The target was Aspergillopepsin-2, from Cordycipitaceae.

Target sequence: MKFSVALALTAAAAASADSLSRFQSRPVGNDISRRAAGDSNWGGAVQEGSGWTHVTGTVRVPNVSGQSPEAGAAGWVGIDGSKCRTGLLQTGFAVFGDGKIEAWYEWFPEPSYNYDDFKVSAGDELRLSVYSHGLHGGNSTIENLTTGKAASHTFTDISEPLCLTDAEWIVEDFSKGDQPVAFADFGAMQFTDAYAEGDGGKVTPNGAQIMEVTVNGAPRTDCSANAEGVGCKYI

Starting minibinder sequence: MTAAEEFDDAIWAVLDARNSRERRYYFQRAVDVFENSPSLTPAERALFAADLRRIARIIAALERREGEYHFR

A model of the two together, with the target as the first chain:
């Protein structure tokens, strides 16, 4: 497929303006129905705000072993990716029907990467945290509270900046390439000890916007949020 | 709808798209509005050119990940 990237790129030399702000909090006025009408691959809770520097939550890894080998579900915490569509700093895990479990970090649109030598089993409790350090840097941490092991990653000089407008706790029907995986029956995921820190101080998920995974307009999760955390059930 | 609004709608559609075919389609629409709309001011042209360059980088990054797991 061909698109006019080269022509657009040659024109960008004239653009010294603060164009990055155009994607940080676009008003949802007349376009809200277009976005709301699409399927959602996120279930969970999003706090909208500003200056998010830290998001954390503890989640038990579900057991989906024995379902279709291609089935999967992910659980993660993150900064941005909802209102701010051009960046997303996240860390979490994916479980697969063949019993595989991966734990990873990502700064969208760069790829996800697995933590080296970090073991996760179904039933383990993971403490997930992301930290922003300005718009182009940050840190992710993952602690396996069951085994006592931990891993982290430091992001430096990342080209696509954060907006710091979304803080979230998410269960996801993720994709392989352009195709969503079969969404695994994860039973339930609960993010506990969950909070975010931003310009308004420390907040819990209480009052957060709830999102539900949908497929062809039908919900696949039943999620809730309160001062104690974020919970999602498969439905 | 103004040319600037059409451009913004196309860019937003790129960001909302869940596959490469739709991203490329809406990106091309944004490029077409940019190239063929005499009503765009020089200030708008400067901003939209930067937008196109940034979105093209995002599209290229996602296309390099074809066949990989995507969490977003």
């Amino acid at each position: 497929m061909k698109f006019s990237v080269a022509l657009a790129l040659t024109a960008a030399a004239a653009a010294s303006a603060d164009s990055l702000s155009r994607f940080q909090s676009r008003p949802v006025g007349n376009d809200i129905s277009r976005r709301a009408a699409g399927d959602s691959n996120w279930g969970g809770a999003v706090q909208e705000g500003s200056g998010w520097t830290h998001v954390t939550g503890t989640v038990r890894v579900p057991n989906v072993s024995g379902q279709s080998p291609e089935a999967g579900a992910a659980g993660w915490v993150g900064i941005d990716g909802s209102k701010c569509r051009t960046g997303l700093l996240q860390t979490g895990f994916a479980v697969f029907g063949d019993g595989k479990i991966e734990a990873w970090y990502e700064w969208f649109p760069e790829p996800s990467y697995n933590y080296d030598d970090f073991k996760v089993s179904a039933g383990d409790e993971l403490r997930l945290s992301v930290y922003s350090h300005g718009l182009h840097g940050g840190n992710s941490t993952i602690e396996n509270l069951t085994t006592g092991k931990a891993a982290s990653h430091t992001f430096t000089d990342i080209s696509e900046p954060l907006c710091l407008t979304d803080a979230e706790w998410i269960v996801e029907d993720f994709s392989k390439g352009d195709q969503p995986v079969a969404f695994a029956d994860f039973g339930a995921m609960q993010f506990t000890d969950a909070y975010a820190e931003g310009d308004g101080g420390k907040v819990t998920p209480n009052g957060a916007q709830i999102m539900e995974v949908t497929v062809n307009g039908a919900p696949r999760t039943d999620c809730s949020a309160n001062a104690e955390g974020v919970g999602c059930k498969y439905i | 709808m103004t040319a600037a609004e059409e451009f913004d709608d196309a860019i937003w559609a790129v960001l909302d798209a869940r596959n490469s075919r739709e991203r490329r389609y809406y990106f091309q629409r944004a490029v077409d509005v940019f190239e063929n709309s005499p009503s765009l001011t020089p200030a708008e042209r400067a901003l939209f050119a930067a937008d196109l360059r940034r979105i093209a980088r995002i599209i290229a990054a996602l296309e390099r990940r074809e066949g990989e797991y995507h969490f977003r």

Every structure and binding outcome here was computed, and none was measured.

We began with two swaps, L62V and R72F. Binder Leu62, in helix 3, and Arg72, at the end of the tail, both lay against target Phe108, and the Arg72 backbone hydrogen-bonded to target Asn41, Trp42 and Glu172. Predicted affinity rose above that of the starting design, making this the running best. Both new side chains still touched Phe108, though the Trp42 bond disappeared. A phenyl ring may suit that aromatic neighbour better than a charged group, but the swaps were not separated.

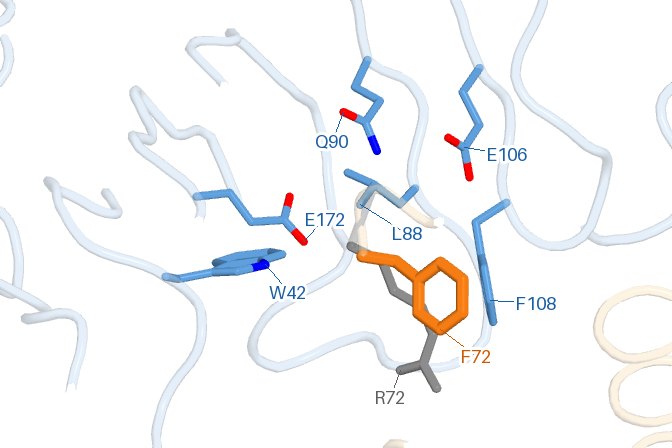
R72F near target Trp42, Leu88, Phe108 and Glu172, with the old side chain gray, the new one orange and target residues blue. Dashes in these pictures mark polar contacts in a single prediction; only those that persist from model to model count as bonds in the text.

Next came F34L and F72R. Binder Phe34, in helix 2, had no steady target contact, while Phe72 rested on target Phe108. Once these went in, the design was predicted to bind more weakly. Arg72 regained the Trp42 bond but sat near target Arg85. Repulsion between those positive charges was plausible, although Leu34 might also have contributed.

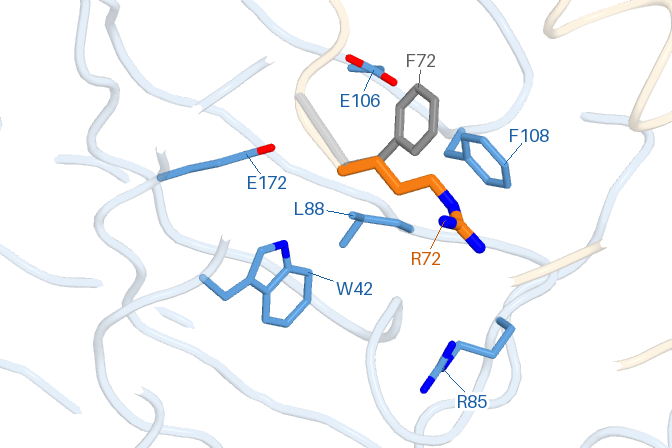
F72R with target Trp42, Arg85, Phe108 and Glu172.

We went on to A56G and A61T in helix 3. Binder Ala56 made no lasting target contact, and Ala61 touched target Pro109. The computed verdict was favorable, and both swaps were carried forward. Thr61 reached target Glu110 as well, and binder Arg54 gained hydrogen bonds to the backbone of target Ser19 and Leu20. Threonine perhaps filled the space better, or glycine let the helix settle differently.

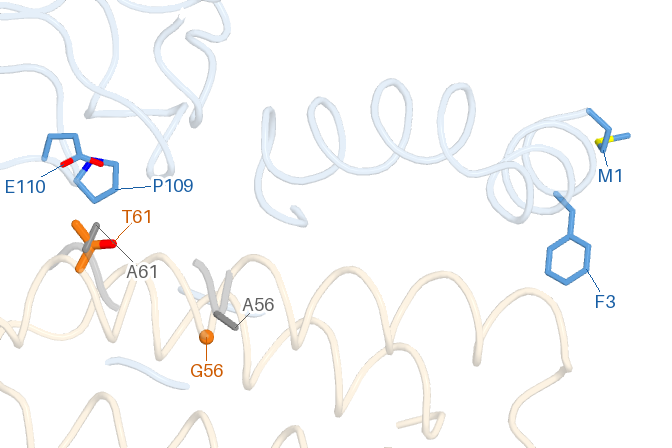
A61T and A56G with target Met1, Phe3, Pro109 and Glu110.

R54I changed that helix 3 arginine, which also hydrogen-bonded to target Thr86 and formed a salt bridge with Glu160. The swap greatly weakened predicted binding. No reliable bound arrangement emerged, probably because isoleucine lacks the reach, charge and hydrogen-bond donors to join those partners.

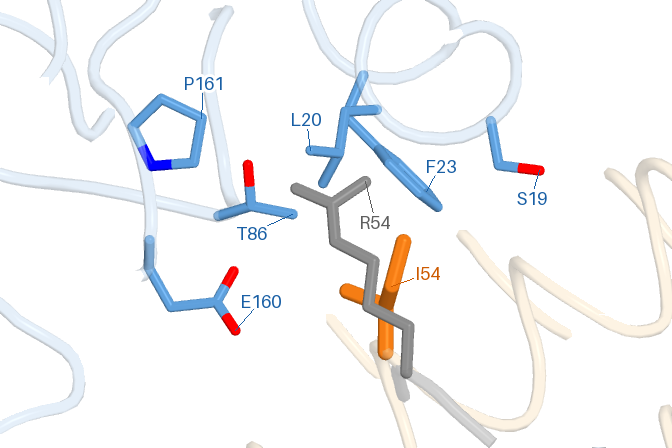
R54I with target Ser19, Leu20, Thr86 and Glu160.

W12Y took us to helix 1, where binder Trp12 spread across target Phe23, Ser25, Arg26, Pro27 and Arg85. Modelled affinity fell below that of the running best. Tyr12 retained only Phe23 and Arg26, suggesting that this patch needed the broader indole ring.

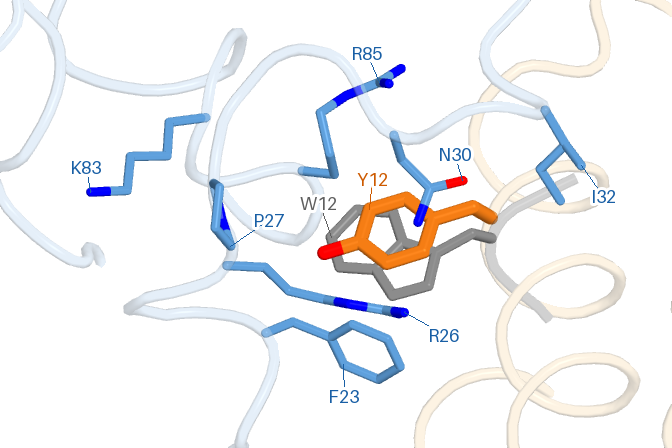
W12Y with target Phe23, Arg26, Pro27 and Arg85.

H70T and F71I altered the tail. Binder His70 paired backbone to backbone with target Ser175, and Phe71 nestled among target Ala74, Ala94, Trp104, Ser112 and Phe174. With these swaps, the design became a far weaker binder in the prediction, and its placement was uncertain. Since threonine could in principle keep a backbone bond, I suspected the loss of the ring from its largely hydrophobic pocket.

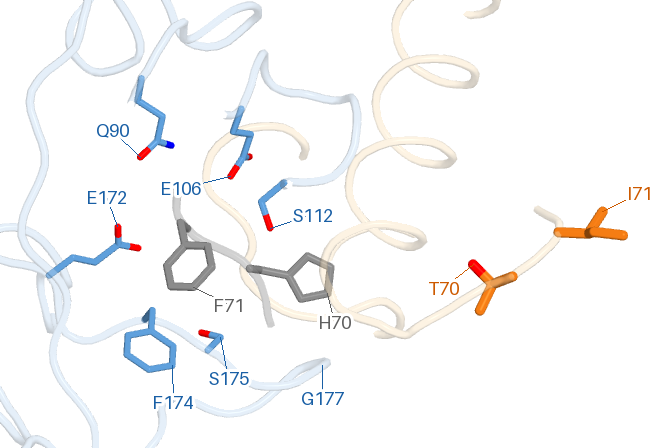
F71I and H70T laid onto the earlier design's pose, with target Gln90, Ser112, Phe174 and Ser175.

The following variant combined F7L and L15R in helix 1. Binder Phe7 only grazed target Arg22, whereas Leu15 sat against target Phe23, Arg85 and Thr86. The pair was predicted to be strongly detrimental. There was no dependable complex to inspect, but Arg15 would have put positive charge beside Arg85 and removed a nonpolar partner for Phe23, making it the likelier cause.

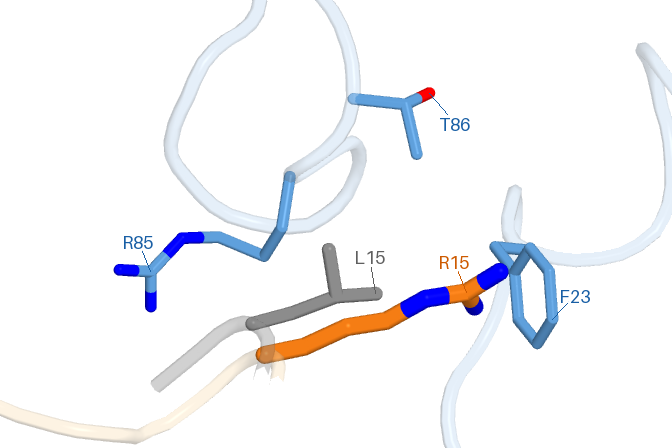
L15R laid onto the earlier design's pose, with target Phe23, Arg85 and Thr86.

Then came I58F, in helix 3, where binder Ile58 fitted between target Thr86, Phe108, Pro109 and Glu160. This swap sharply reduced predicted binding and left no convincing docked position. Both side chains are hydrophobic, so shape was the probable issue: the space seemed too tight for a rigid ring.

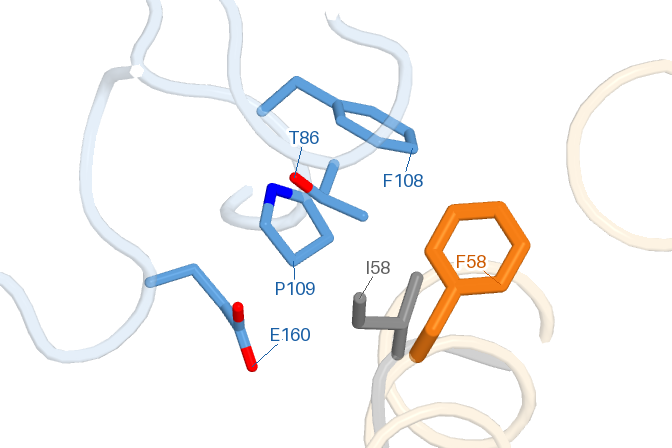
I58F laid onto the earlier design's pose, with target Thr86, Phe108, Pro109 and Glu160.

I11N and R54Q were tried together. Binder Ile11, in helix 1, touched target Phe23, and Arg54 linked target Ser19, Leu20, Thr86 and Glu160. Expected affinity stood below that of the running best. Asn11 still met Phe23, and Gln54 touched Thr86 and hydrogen-bonded to Glu160, but the salt bridge and the bonds to Ser19, Leu20 and Thr86 were gone. Those losses could explain the decline, as could a polar group against Phe23.

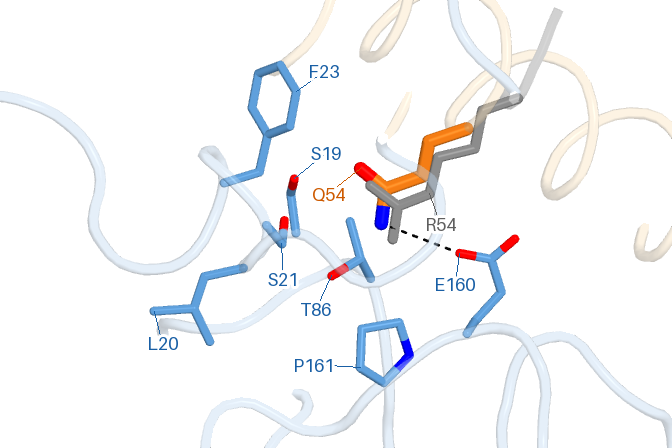
R54Q with target Ser19, Leu20, Thr86 and Glu160.

N19R changed the loop after helix 1, where binder Asn19 leaned on target Asp178. With arginine there, the design was predicted to bind neither more tightly nor more weakly, and the swap was not kept. Arg19 added a contact with target Pro180 and a hydrogen bond to Gln179, while binder Ser20 lost its side-chain bond to Asp178. Gains and losses may have cancelled.

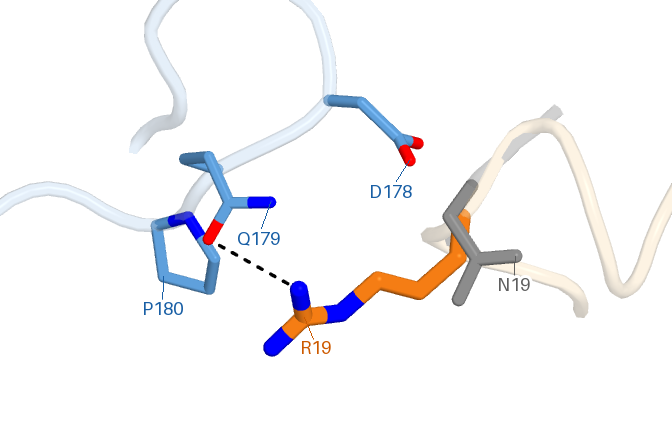
N19R with target Asp178, Gln179 and Pro180.

Another variant carried D16E and R54Y. Binder Asp16, in helix 1, formed salt bridges with target Arg26 and Arg85, and Arg54 held its network around target Glu160. The computed effect was severely unfavorable, with no trustworthy binding mode. Tyrosine could hardly replace arginine's charge and branching donors, which fitted the earlier results at 54, though Glu16 may have added to the damage.

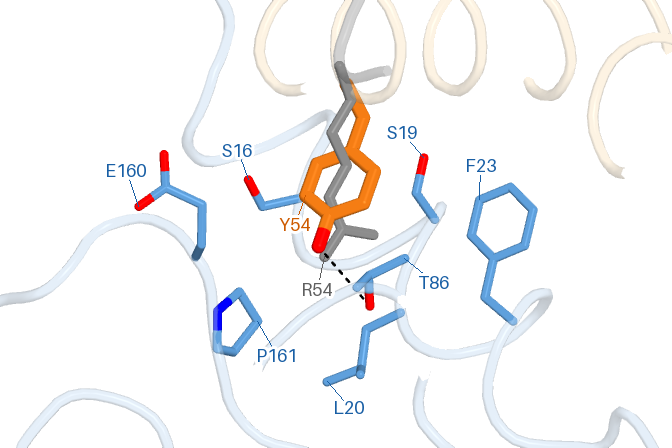
R54Y with target Ser19, Leu20, Thr86 and Glu160.

I58P and V62T fell a turn apart in helix 3. Binder Ile58 and Val62 both touched target Phe108, with Ile58 also against Thr86, Pro109 and Glu160. Together they greatly weakened modelled binding, and the binder could not be placed with confidence. Proline probably disrupted the helix, while threonine brought a hydroxyl to a nonpolar contact.

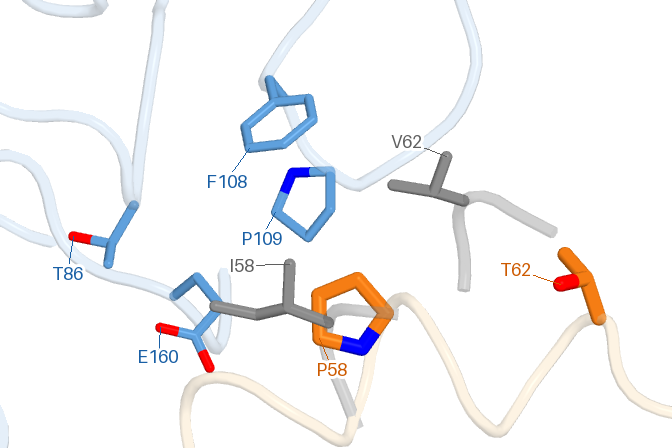
I58P and V62T laid onto the earlier design's pose, with target Thr86, Phe108, Pro109 and Glu160.

D16E returned, this time with L47R. Binder Asp16 bridged target Arg26 and Arg85, and Leu47, in helix 3, lay along target Arg22. Predicted affinity came out lower than for the running best. Glu16 merely brushed target Arg35 and Arg85, so keeping the charge had not kept the salt bridges. Arg47 also brought like charge close to Arg22, and either change could have been responsible.

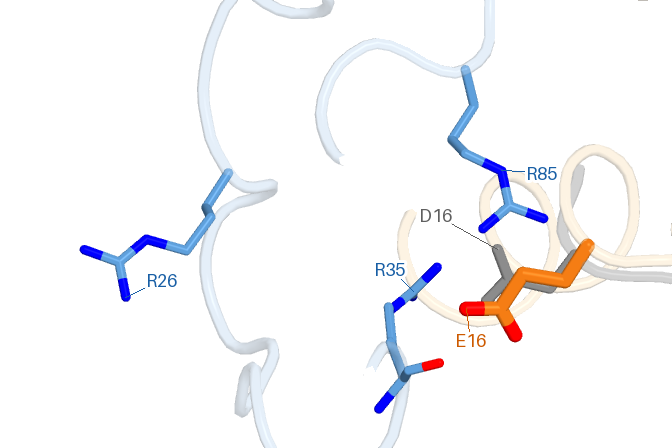
D16E with target Arg26, Arg35 and Arg85.

E68K reversed a charge in the tail, where binder Glu68 made only a backbone hydrogen bond to target Gly177. Once lysine was introduced, the design became a tighter predicted binder and the new running best. The backbone bond remained, binder Arg65 recovered an earlier salt bridge with target Glu106, and Phe72 gained contacts with target Arg85 and Leu88. The lysine side chain found no partner, so the benefit was presumably indirect, perhaps through less repulsion from nearby acidic target residues.

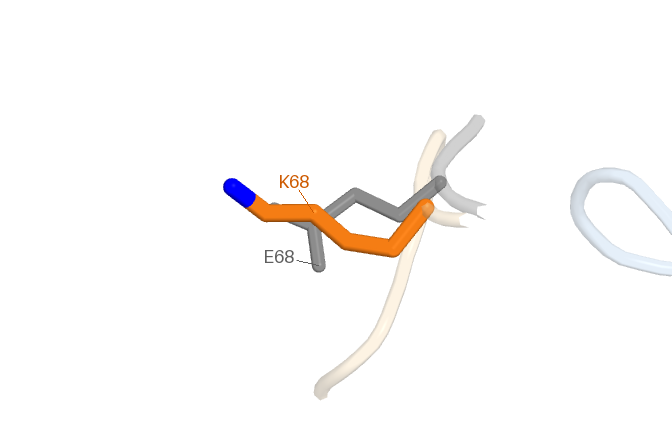
E68K, with no target residue close enough to be drawn.

L52A trimmed a helix 3 residue that made only glancing contact with target Ala8. The predicted verdict was strongly negative. Ala52 had no steady target contact, and over in helix 1, binder Trp12 lost target Arg26 and Pro27 while Leu15 lost Thr86. Its own contacts did not explain so large a drop; Leu52 may have supported the packing of the binder's helices.

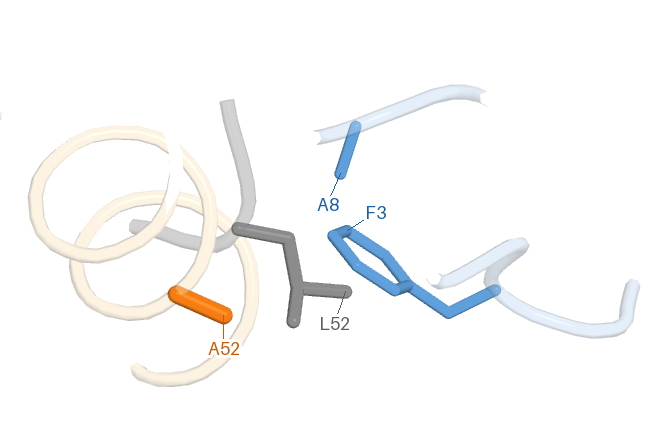
L52A with target Phe3 and Ala8.

We then paired N19R with R54Q. Binder Asn19 rested on target Asp178, and Arg54 tied together target Ser19, Leu20, Thr86 and Glu160. The combination cut predicted binding substantially. Arg19 hydrogen-bonded to target Gln179 and the Asp178 backbone, while Gln54 touched Phe23 and kept just a hydrogen bond to Glu160 from the old network. N19R alone had been neutral on an earlier design, so losing Arg54 was the likelier cause.

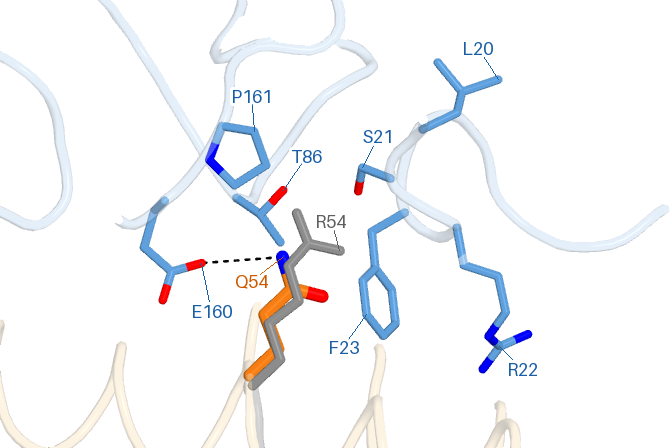
R54Q with target Leu20, Phe23, Thr86 and Glu160.

V62L and Y69I came next. Binder Val62 touched target Phe108, and Tyr69, in the tail, lay against target Phe96, Phe174 and Lys176. Computed affinity stood far below that of the running best. Leu62 added a contact with target Pro109, while Ile69 kept the phenylalanines but lost Lys176. Isoleucine may have been a poor substitute for a ring among aromatic neighbours, though the return to Leu62 could also have mattered.

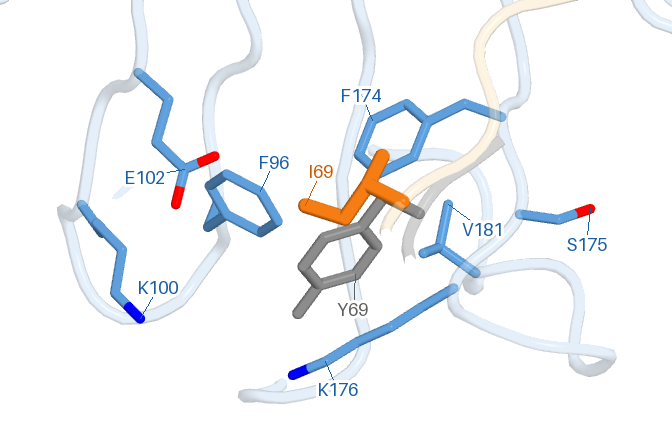
Y69I with target Phe96, Phe174 and Lys176.

N19R was also tried with Y69I, replacing binder Asn19 beside target Asp178 and Tyr69 beside target Phe96, Phe174 and Lys176. With both in place, the design was expected to bind far more weakly. Arg19 hydrogen-bonded to target Gln179, but Ile69 had no stable contact, and binder Ser20 and Arg23 lost their side-chain bonds to Asp178. Given the earlier neutrality of N19R, this strengthened the case for tyrosine at 69.

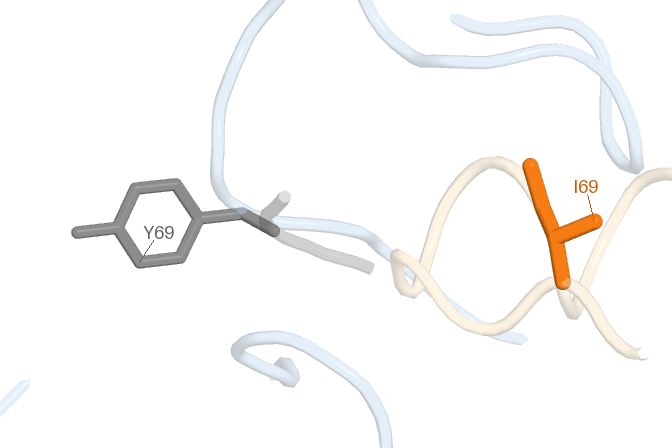
Y69I with the old binder laid onto the new pose and no target residue close enough to be drawn.

The best design overall was the E68K variant, which also carried L62V, R72F, A56G and A61T. It was predicted to bind far better than the start, with a confidently modelled interface.

Final sequence: MTAAEEFDDAIWAVLDARNSRERRYYFQRAVDVFENSPSLTPAERALFAADLRRIGRIIATVERREGKYHFF

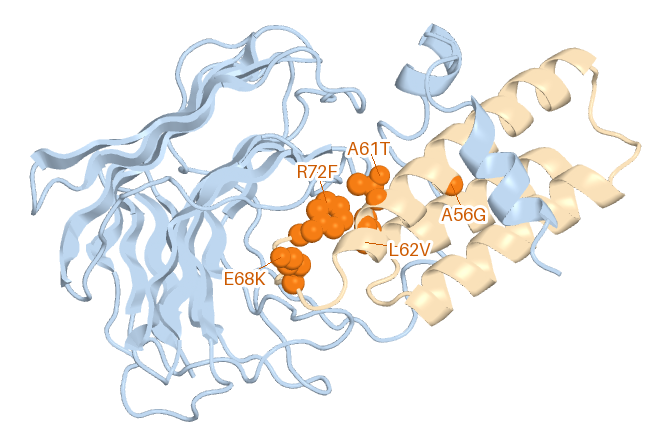
The whole final complex, with the target pale blue, the binder pale orange and side chains that differ from the start as orange spheres.

So what did this target want? The predictions favored a binder with arginine at 54 to join target Ser19, Leu20, Thr86 and Glu160, a compact branched isoleucine at 58 against target Phe108 and Pro109, and a broad tryptophan at 12 across target Phe23, Arg26 and Arg85. They also favored lysine over glutamate at 68, and leucine at 52 despite its minimal target contact.

Paired swaps gave less certain support for an aromatic tail: Tyr69 against target Phe96 and Phe174, Phe71 in the pocket by target Trp104, and Phe72 against target Phe108. The same caution applied to nonpolar Ile11 and Leu15 on target Phe23, a short acidic Asp16 by target Arg26, and the retained Gly56, Thr61 and Val62.

The predictions argued against replacing Arg54, putting a ring or proline at 58, shrinking the aromatic anchors, or placing arginine near target Arg22 or Arg85. Extra contacts alone, as at binder position 19, did not guarantee better predicted binding.